Designing an antibody against the ribonuclease 3 DRBM domain

How does an antibody grip a small, mixed surface where helices, strands and loops meet? Any polar group it buries gives up hydrogen bonds to water, and any nonpolar patch repays burial only if the fit is close. The target posing this problem is the DRBM (double-stranded RNA-binding) domain of ribonuclease 3 from Leifsonia xyli subsp. xyli, and the binder is an antibody Fv.

Target sequence: DPKTSLQEAAAHHGAGQPVYTVINTGPDHSKTFHATVDVGGLVTASGEGTSKKQAEMAAALSAWTALTN

Starting design: VH: QVQLVQSGAEVKKPGSSVKVSCKASGYTSDEYRYSWVRQAPGQGLEYLGYIIPIQDTANYNDKFKGRVTITADKSTSTAYMELSSLRSEDTAVYYCARNDHDGGIVTINVWGQGTMVTVSS VL: DVVMTQSPLSLPVTLGQPASISCRSSQSLLLGNGLTLLYWFQQRPGQSPRRLIYKVSNRDSGVPDRFSGSGSGTDFTLKISRVEAEDVGVYYCMQGAHFPLTFGQGTKLEIK

This is the structural model for those sequences.
């Protein structure tokens, strides 16, 4: 689970809980969700998906990669 | 080019609070982060915390536990730092700084002119 | 908190001669993506800090090429190849890899 993994990596870097912001675009029946995550002001990343959860997981994976991989 | 302009110097009594403002001019976006750093006279630099205005969230150095509050007003491109329960050791120049964006990595690049806060009886 | 230790704290230098400032961190500043988040700032007397070097070795725009940064992991160096009068001030290293961000104690560069 990318969000759980990011939370662990954030703790290693002294940052608190990752903070997500999600917006959506597109018609009501075909929305695209855009998430941005901040990790203690050290790293930001973004992700997209067809739901809030998918977008957040994509952003979390990107931020986790920057911190650990 | 972004410039950060801070409010003027303040003289405060112990136990009171101070609120310093930092207005960004030039290109303005609430996607940028504002950090606050202070420097006691003749001393080094000490990080207080930051805010990300679009997320309306802030994070603070635990050293200032419960005494610092950082906020922002997106409509005016202004960040604020409030320090309460002031003591003489809080006498310092307080800087706001703006993070630049570099491939997802956030750092400090642009500094305001500083605001001298003097705490004296 | 990650402790940043600078050496020396006072650095008198003859004009035109090289200067070197060491900065060591108590933890690795290397991220998983291969970047090392170590920065150098210059503070001239009476002025706000100015970023000189970002991510170990990259000079900011307008910084003379006599300034260079190097290092890896926990051990970093700022060098000035030929000190000029305008270089007087205090130099700080800062790490960006761990919250809270932390600075070294500063190195005061003076012309002797």
């Amino acid at each position: 689970d990318p969000k759980t993994s990011l939370q662990e990596a954030a703790a290693h870097h002294g940052a608190g809980q990752p903070v997500y912001t999600v917006i959506n675009t597109g018609p009501d029946h075909s929305k695209t969700f855009h998430a941005t995550v901040d990790v203690g002001g050290l790293v930001t990343a973004s992700g997209e998906g067809t739901s809030k959860k998918q977008a957040e997981m994509a952003a979390a994976l990107s931020a986790w990669t920057a911190l650990t991989n | 080019q972004v410039q950060l302009v801070q409010s003027g110097a303040e003289v405060k009594k112990p136990g009171s609070s101070v609120k310093v403002s930092c207005k960004a001019s030039g290109y303005t976006s609430d996607e940028y982060r504002y950090s606050w750093v202070r420097q006691a006279p003749g001393q080094g630099l000490e990080y207080l915390g930051y805010i990300i205005p679009i997320q309306d969230t802030a994070n603070y150095n635990d050293k200032f536990k419960g005494r610092v509050t950082i906020t922002a007003d997106k409509s005016t491109s202004t960040a604020y730092m409030e320090l309460s329960s002031l003591r003489s050791e809080d006498t310092a120049v307080y800087y706001c700084a703006r993070n630049d964006h570099d491939g997802g990595i956030v750092t400090i690049n642009v500094w305001g002119q500083g605001t001298m806060v003097t705490v004296s009886s | 908190d990650v402790v940043m230790t600078q050496s020396p704290l006072s650095l008198p230098v003859t004009l035109g001669q090289p200067a070197s400032i060491s900065c060591r961190s108590s933890q690795s500043l290397l991220l998983g993506n291969g970047l090392t988040l170590l920065y150098w700032f210059q503070q001239r007397p009476g002025q706000s800090p100015r970023r000189l070097i970002y991510k170990v070795s990259n000079r900011d725009s307008g910084v003379p090429d006599r300034f260079s940064g190097s290092g890896s992991g926990t051990d970093f160096t700022l060098k000035i190849s030929r000190v000029e009068a305008e270089d007087v001030g205090v130099y700080y290293c800062m790490q960006g890899a761990h919250f809270p961000l932390t600075f070294g104690q500063g190195t005061k560069l003076e012309i002797k």

All structures here are computed, and every statement about binding is a prediction from a modelled interface rather than a measurement. Residues are numbered sequentially along each chain, not by an antibody scheme. Each step mutates the parent, meaning the best design so far, and is compared with it.

Step 1 makes light-chain His98→Gln in CDR-L3. The starting design has no reliable placement on the target, so the histidine has no assignable partners. The mutation is predicted to weaken binding. Trading the ring for a flexible amide leaves the placement uncertain, and the parent stays.

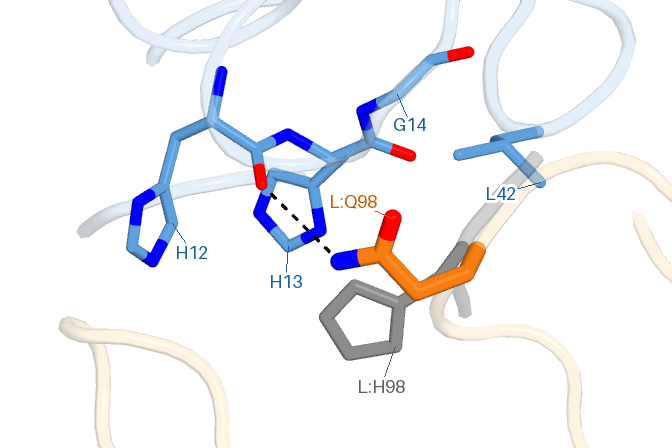
Light-chain His98→Gln is shown with the old side chain in gray, the new one in orange, and target His12, His13, Gly14 and Leu42 in blue. The close-ups each come from a single predicted structure, whose polar contacts are dashed; a bond that most other predictions lack is treated as absent in the text.

Step 2 tries light-chain Asn33→Val in CDR-L1, where the asparagine's contacts are likewise unknown. The modelled interaction gets weaker. Valine replaces a polar amide with a branched hydrocarbon, but there is no dependable structure to explain the loss.

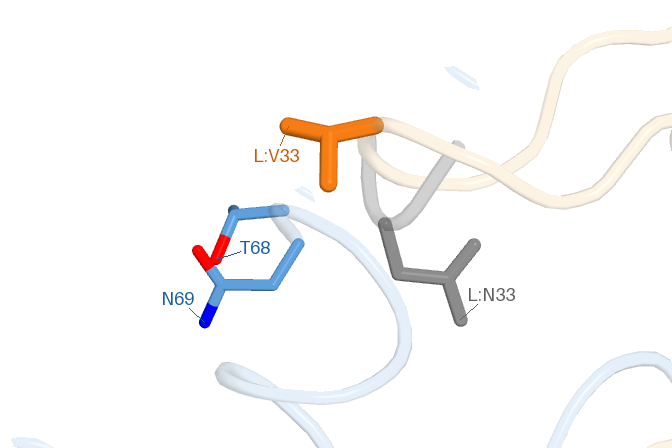
Light-chain Asn33→Val appears with target Thr68 and Asn69, the parent overlaid on the variant's pose.

Step 3 combines heavy-chain Tyr50→His/Gln55→Tyr/Thr57→Trp, at CDR-H2 positions with no established partners. The set is predicted to be deleterious. The loop gains aromatic bulk without the antibody settling into place, and no single mutation can be blamed.

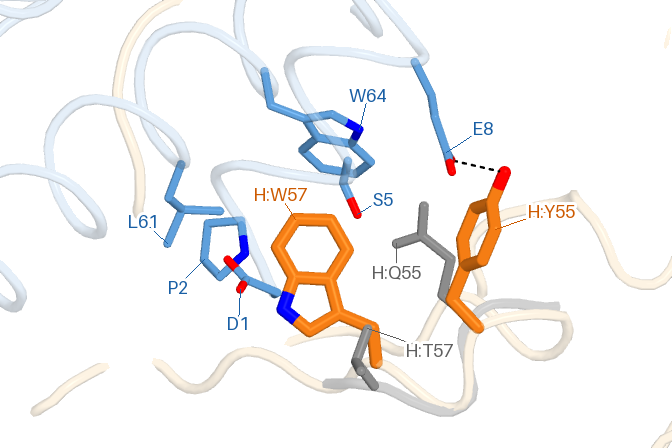
Heavy-chain Gln55→Tyr/Thr57→Trp is drawn with target Asp1, Pro2, Ser5, Glu8, Leu61 and Trp64, the parent overlaid on the variant's pose.

Step 4 changes that same tyrosine alone, with heavy-chain Tyr50→Lys. Predicted binding weakens. A flexible cation in place of the phenol ring yields no trustworthy contacts, so the cause is unclear.

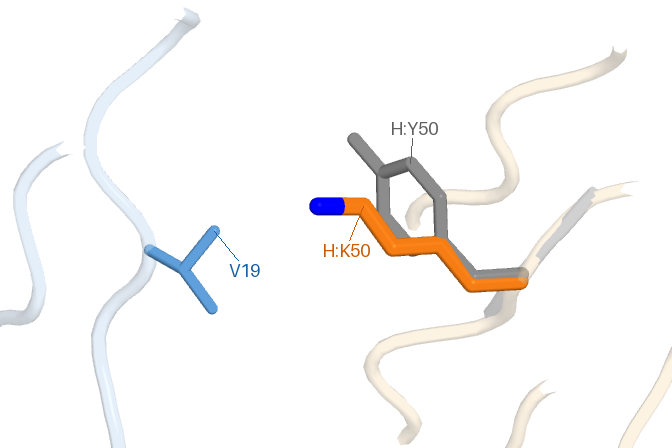
Heavy-chain Tyr50→Lys is shown with target Val19, the parent overlaid on the variant's pose.

Step 5 introduces light-chain Phe99→Glu in CDR-L3, replacing a ring whose target neighbours are undefined. This is predicted to weaken binding. The position goes from hydrophobic to negatively charged, and the complex remains unresolved.

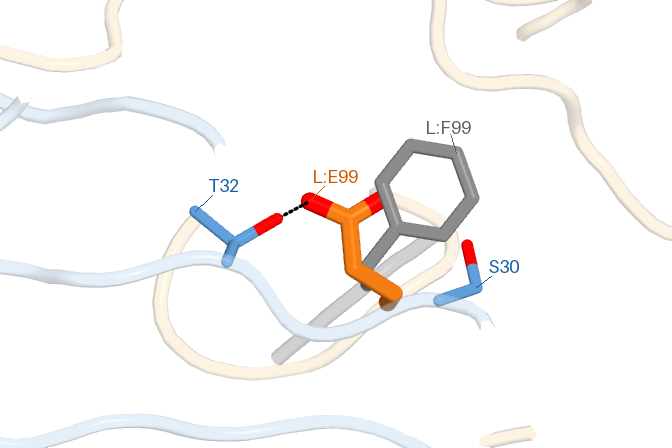
Light-chain Phe99→Glu appears with target Ser30 and Thr32, the parent overlaid on the variant's pose.

Step 6 replaces the same ring with a shorter acid, light-chain Phe99→Asp. The modelled interaction is weaker than the parent's, again without a settled orientation. The two acids together suggest a cost to losing the ring or adding negative charge.

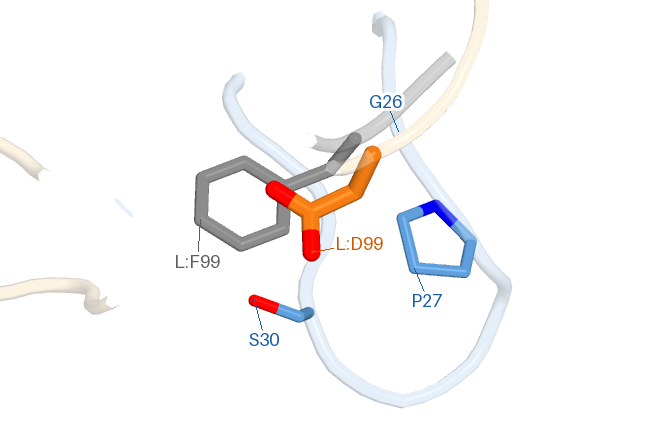
Light-chain Phe99→Asp is drawn with target Gly26, Pro27 and Ser30, the parent overlaid on the variant's pose.

Step 7 joins heavy-chain Ile105→Thr/Val106→Thr in CDR-H3 to light-chain Phe99→Leu, all at positions without defined contacts. The combination is predicted to be deleterious. Each mutation reduces nonpolar surface, but with the placement still uncertain, that is only a possible explanation.

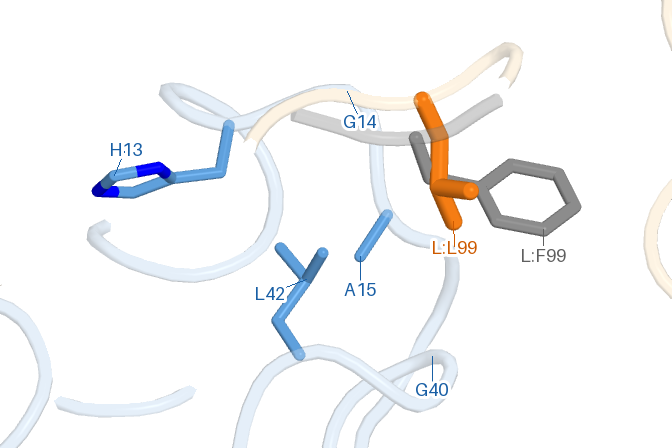
Light-chain Phe99→Leu is shown with target His13, Gly14, Ala15, Gly40 and Leu42.

Step 8 makes heavy-chain Gly104→Leu in CDR-H3, where the glycine has no assignable partners. The mutation is predicted to strengthen binding, and the variant becomes the parent. The antibody now has a defined position, with Leu104 forming a main-chain hydrogen bond to the backbone of target Thr44 and resting against target Ala45. Glycine could make the same hydrogen bond, so leucine probably helps by adding nonpolar contact and restricting the loop's freedom, which lowers the cost of lining up along the target strand.

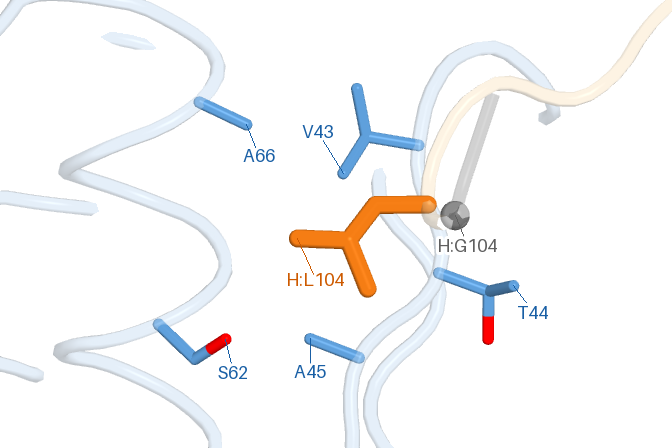
Heavy-chain Gly104→Leu appears with target Val43, Thr44, Ala45, Ser62 and Ala66.

Step 9 combines light-chain Leu37→Val/His98→Tyr/Leu101→Arg. In the parent, Leu37 of CDR-L1 makes no persistent target contact. In CDR-L3, His98 only grazes target His12, His13 and Leu42, while Leu101 brushes target Leu42. The modelled interaction gets much stronger, and all three mutations are carried forward.

Light-chain Tyr98 now lies against target His12 and His13 at the end of a helix, and light-chain Arg101 donates a hydrogen bond to the backbone of target Gly41. Light-chain Val37 still has no steady partner. Elsewhere, heavy-chain Arg33 gains contact with target Thr44, while heavy-chain Tyr50 loses a hydrogen bond to target Asp38. Plausibly, the larger ring reaches the histidines better, and arginine satisfies a loop carbonyl as leucine cannot. Because the mutations arrive together, their shares of the gain are unknown.

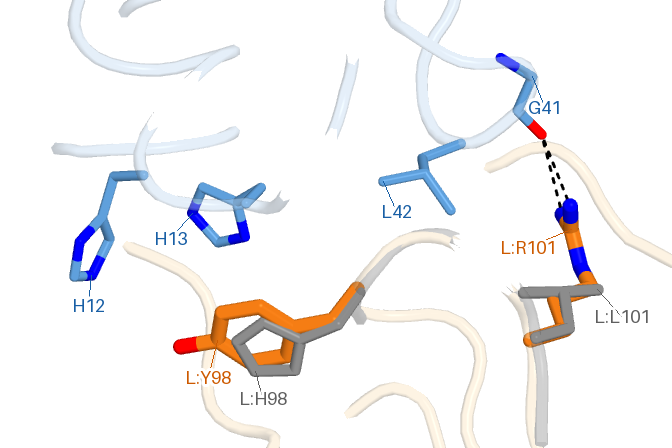
Light-chain His98→Tyr/Leu101→Arg is drawn with target His12, His13, Gly41 and Leu42.

Step 10 tries heavy-chain Leu104→Asp/Ile105→Met/Val106→Glu. Leu104 pairs with the backbone of target Thr44 and touches target Ala45 and Ala66, while Ile105 skims target Leu42 and Val43. Val106 lies along target Gly41 through Thr44 and shares a backbone hydrogen bond with target Leu42. The set is predicted to weaken binding greatly, and the antibody loses its defined placement. A likely reason is that carboxylates are costly to strip of water against a largely nonpolar strand, although the methionine's effect cannot be separated out.

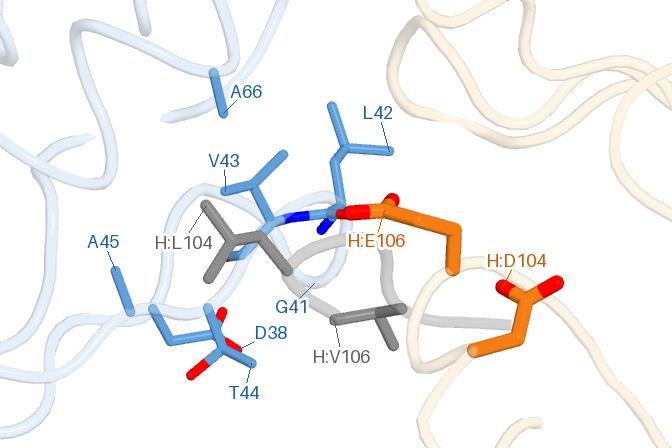
Heavy-chain Leu104→Asp/Val106→Glu is overlaid on the parent's pose, with target Asp38, Gly41 through Ala45, and Ala66.

Step 11 makes light-chain Arg101→Lys, replacing the side chain that hydrogen-bonds to the backbone of target Gly41. The mutation is predicted to be neutral, and the parent keeps arginine. Lysine preserves the bond and also leans on target Leu42. This suggests that a long, positively charged donor matters more here than arginine's particular shape.

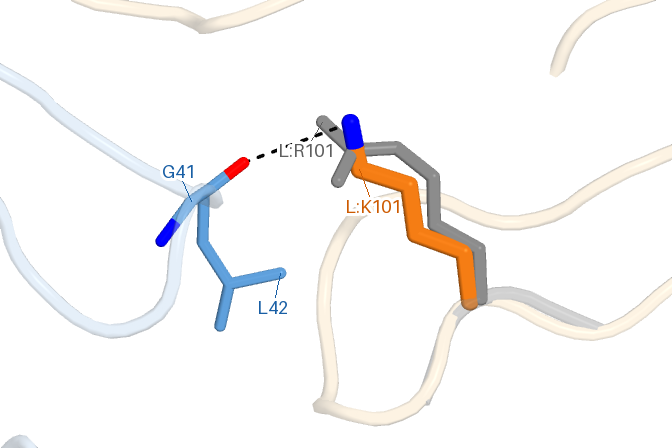
Light-chain Arg101→Lys is shown with target Gly41 and Leu42.

Step 12 introduces heavy-chain Gln55→Thr, where the glutamine hydrogen-bonds to target Thr21. The modelled interaction gets weaker, so glutamine stays. Threonine contacts target Val19 instead. It is probably too short to reach the former partner, and the new packing does not appear to make up the difference.

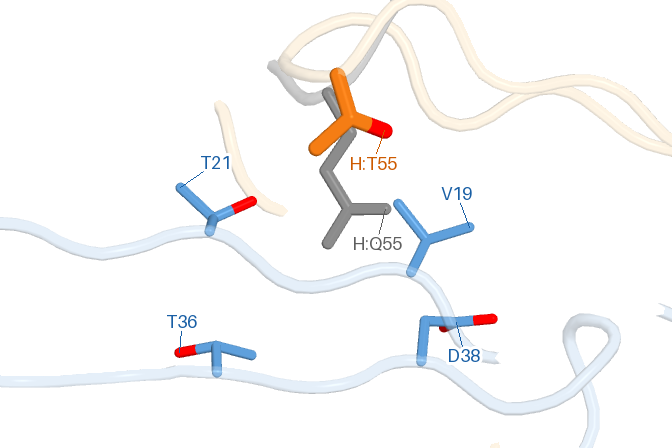
Heavy-chain Gln55→Thr appears with target Val19, Thr21, Thr36 and Asp38.

Step 13 makes heavy-chain His101→Leu in CDR-H3, where the histidine sits against target Thr44. This is predicted to be beneficial, and the variant becomes the parent. Leucine touches the same threonine, so the contacts alone do not explain the gain. It may fit the threonine's methyl group better, or cost less to bury than a polar imidazole.

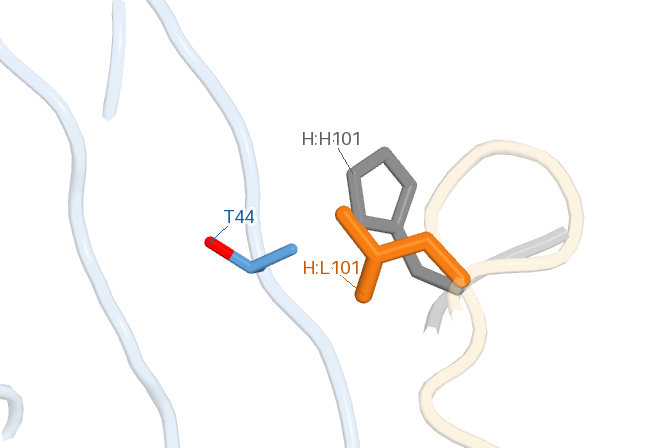
Heavy-chain His101→Leu is drawn with target Thr44.

Step 14 tries light-chain Arg101→Glu, at the residue bonded to the backbone of target Gly41. Predicted binding falls sharply, and no reliable arrangement of the complex remains. Unlike arginine and lysine, glutamate cannot donate a hydrogen bond to a carbonyl. Leucine cannot either, yet it allowed a defined complex, so the acid probably adds a penalty of its own by bringing negative charge toward the carbonyl oxygen.

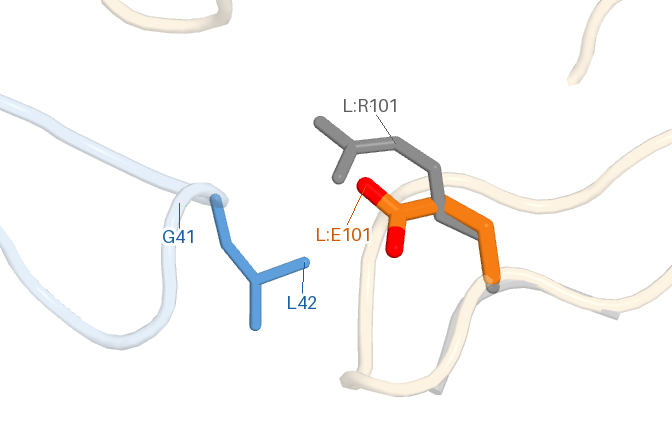
Light-chain Arg101→Glu is overlaid on the parent's pose, with target Gly41 and Leu42.

Step 15 joins heavy-chain Tyr50→Trp to light-chain Leu31→Thr/Gly32→Arg. Tyr50 covers target Gly40 and Gly41 and hydrogen-bonds to the latter's backbone. In CDR-L1, Leu31 lightly touches target His13, Val43, Ala66 and Leu67, while Gly32 bonds backbone to backbone with target Ala66 and Leu67. The combination is predicted to be strongly deleterious, and the variant cannot be placed with confidence. Tryptophan lacks the tyrosine hydroxyl, threonine offers less nonpolar surface, and arginine may crowd a close approach to the target's helix end. Any of these could be responsible.

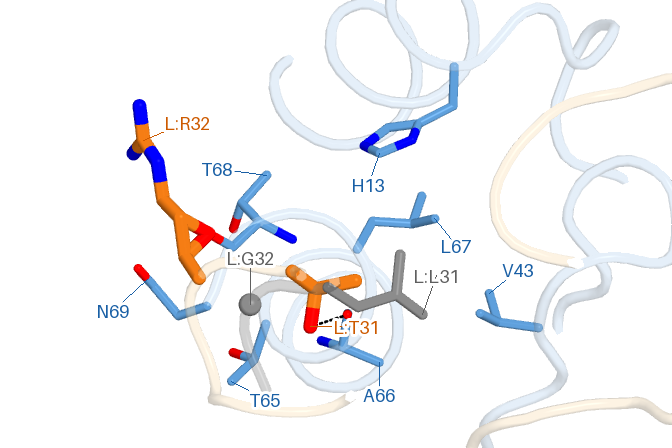
Light-chain Leu31→Thr/Gly32→Arg is shown with target His13, Val43 and Thr65 through Asn69.

Step 16 makes heavy-chain Arg33→Leu in CDR-H1. The arginine forms a salt bridge with target Asp38, and it both hydrogen-bonds to and rests on target Thr44. The mutation is predicted to weaken binding and is dropped. Leucine touches target Gly41, and heavy-chain Thr57 picks up contact with target Val19. These additions apparently fail to replace the charge pairing and hydrogen bond that arginine supplies across neighbouring strands.

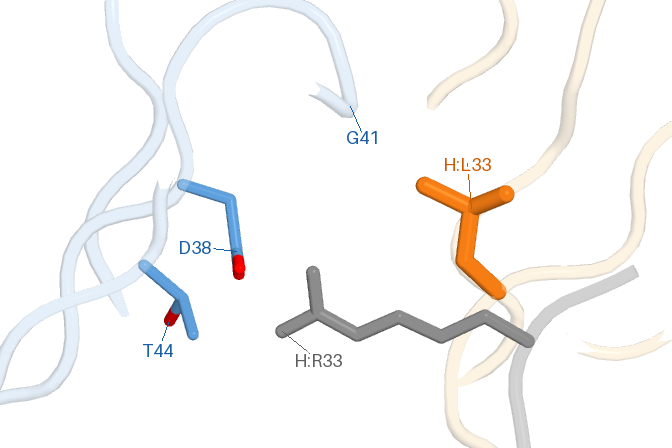
Heavy-chain Arg33→Leu appears with target Asp38, Gly41 and Thr44.

Step 17 introduces light-chain Leu31→Asp, where the leucine has glancing contacts with target His13, Val43, Ala66 and Leu67. The modelled interaction gets much weaker, and the antibody's position becomes uncertain. Those neighbours are mostly nonpolar, so aspartate would probably lose water without adequate compensation, and it might also distort CDR-L1. Light contact is no guarantee that a position accepts any side chain.

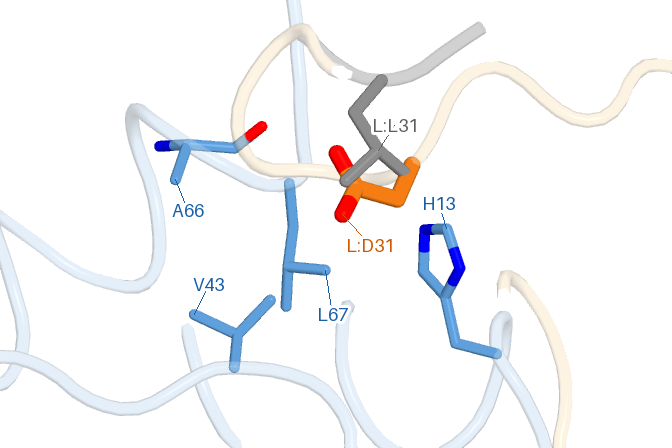
Light-chain Leu31→Asp is overlaid on the parent's pose, with target His13, Val43, Ala66 and Leu67.

The best design overall is the one made in step 13, carrying heavy-chain His101→Leu/Gly104→Leu and light-chain Leu37→Val/His98→Tyr/Leu101→Arg. It is predicted to bind much more strongly than the starting design, through a confidently modelled interface.

Final design: VH: QVQLVQSGAEVKKPGSSVKVSCKASGYTSDEYRYSWVRQAPGQGLEYLGYIIPIQDTANYNDKFKGRVTITADKSTSTAYMELSSLRSEDTAVYYCARNDLDGLIVTINVWGQGTMVTVSS VL: DVVMTQSPLSLPVTLGQPASISCRSSQSLLLGNGLTVLYWFQQRPGQSPRRLIYKVSNRDSGVPDRFSGSGSGTDFTLKISRVEAEDVGVYYCMQGAYFPRTFGQGTKLEIK

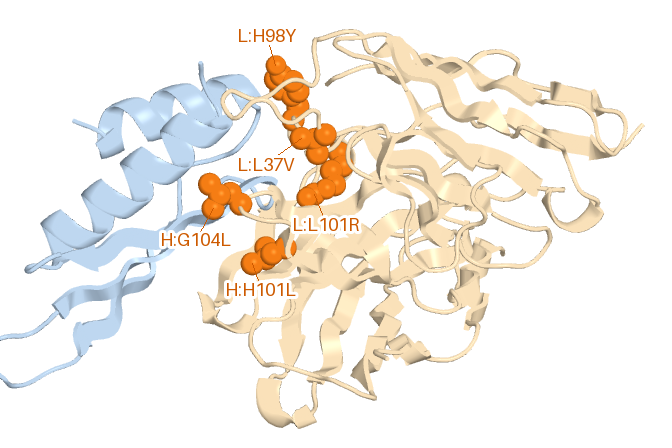
The whole final complex is shown with the target in pale blue, the binder in pale orange, and side chains that differ from the start as orange spheres.

The predictions favor a binder that satisfies this target's exposed backbone and packs closely around those hydrogen bonds. Along the target strand from Leu42 to Ala45, that means nonpolar CDR-H3 residues: heavy-chain Leu104 and Val106 pair with the backbone, and heavy-chain Leu101 covers target Thr44. Beside the strand, the predictions favor hydrogen-bond donors, with heavy-chain Arg33 at target Asp38 and either arginine or lysine at light-chain position 101 for target Gly41. Heavy-chain Tyr50 also bonds to that glycine, and heavy-chain Ile52 rests against target Asp38. Glutamine is preferred to threonine at heavy-chain position 55, although its bond to target Thr21 is not among the final contacts.

The light chain holds the helix ends in the model. Its aromatic Tyr98, introduced only as part of a group, meets target His12 and His13, while the backbones of light-chain Ala97 and Phe99 bond to target His13. Light-chain Gly32 and Asn33 engage the target backbone around Ala66, with nonpolar light-chain Leu31 alongside. The predictions argue most strongly against acids at light-chain positions 31 and 101 and, less specifically, along heavy-chain positions 104 to 106. They also favor keeping a well-placed salt bridge or hydrogen bond, as at heavy-chain positions 33 and 55, over exchanging it for a shorter side chain that only packs.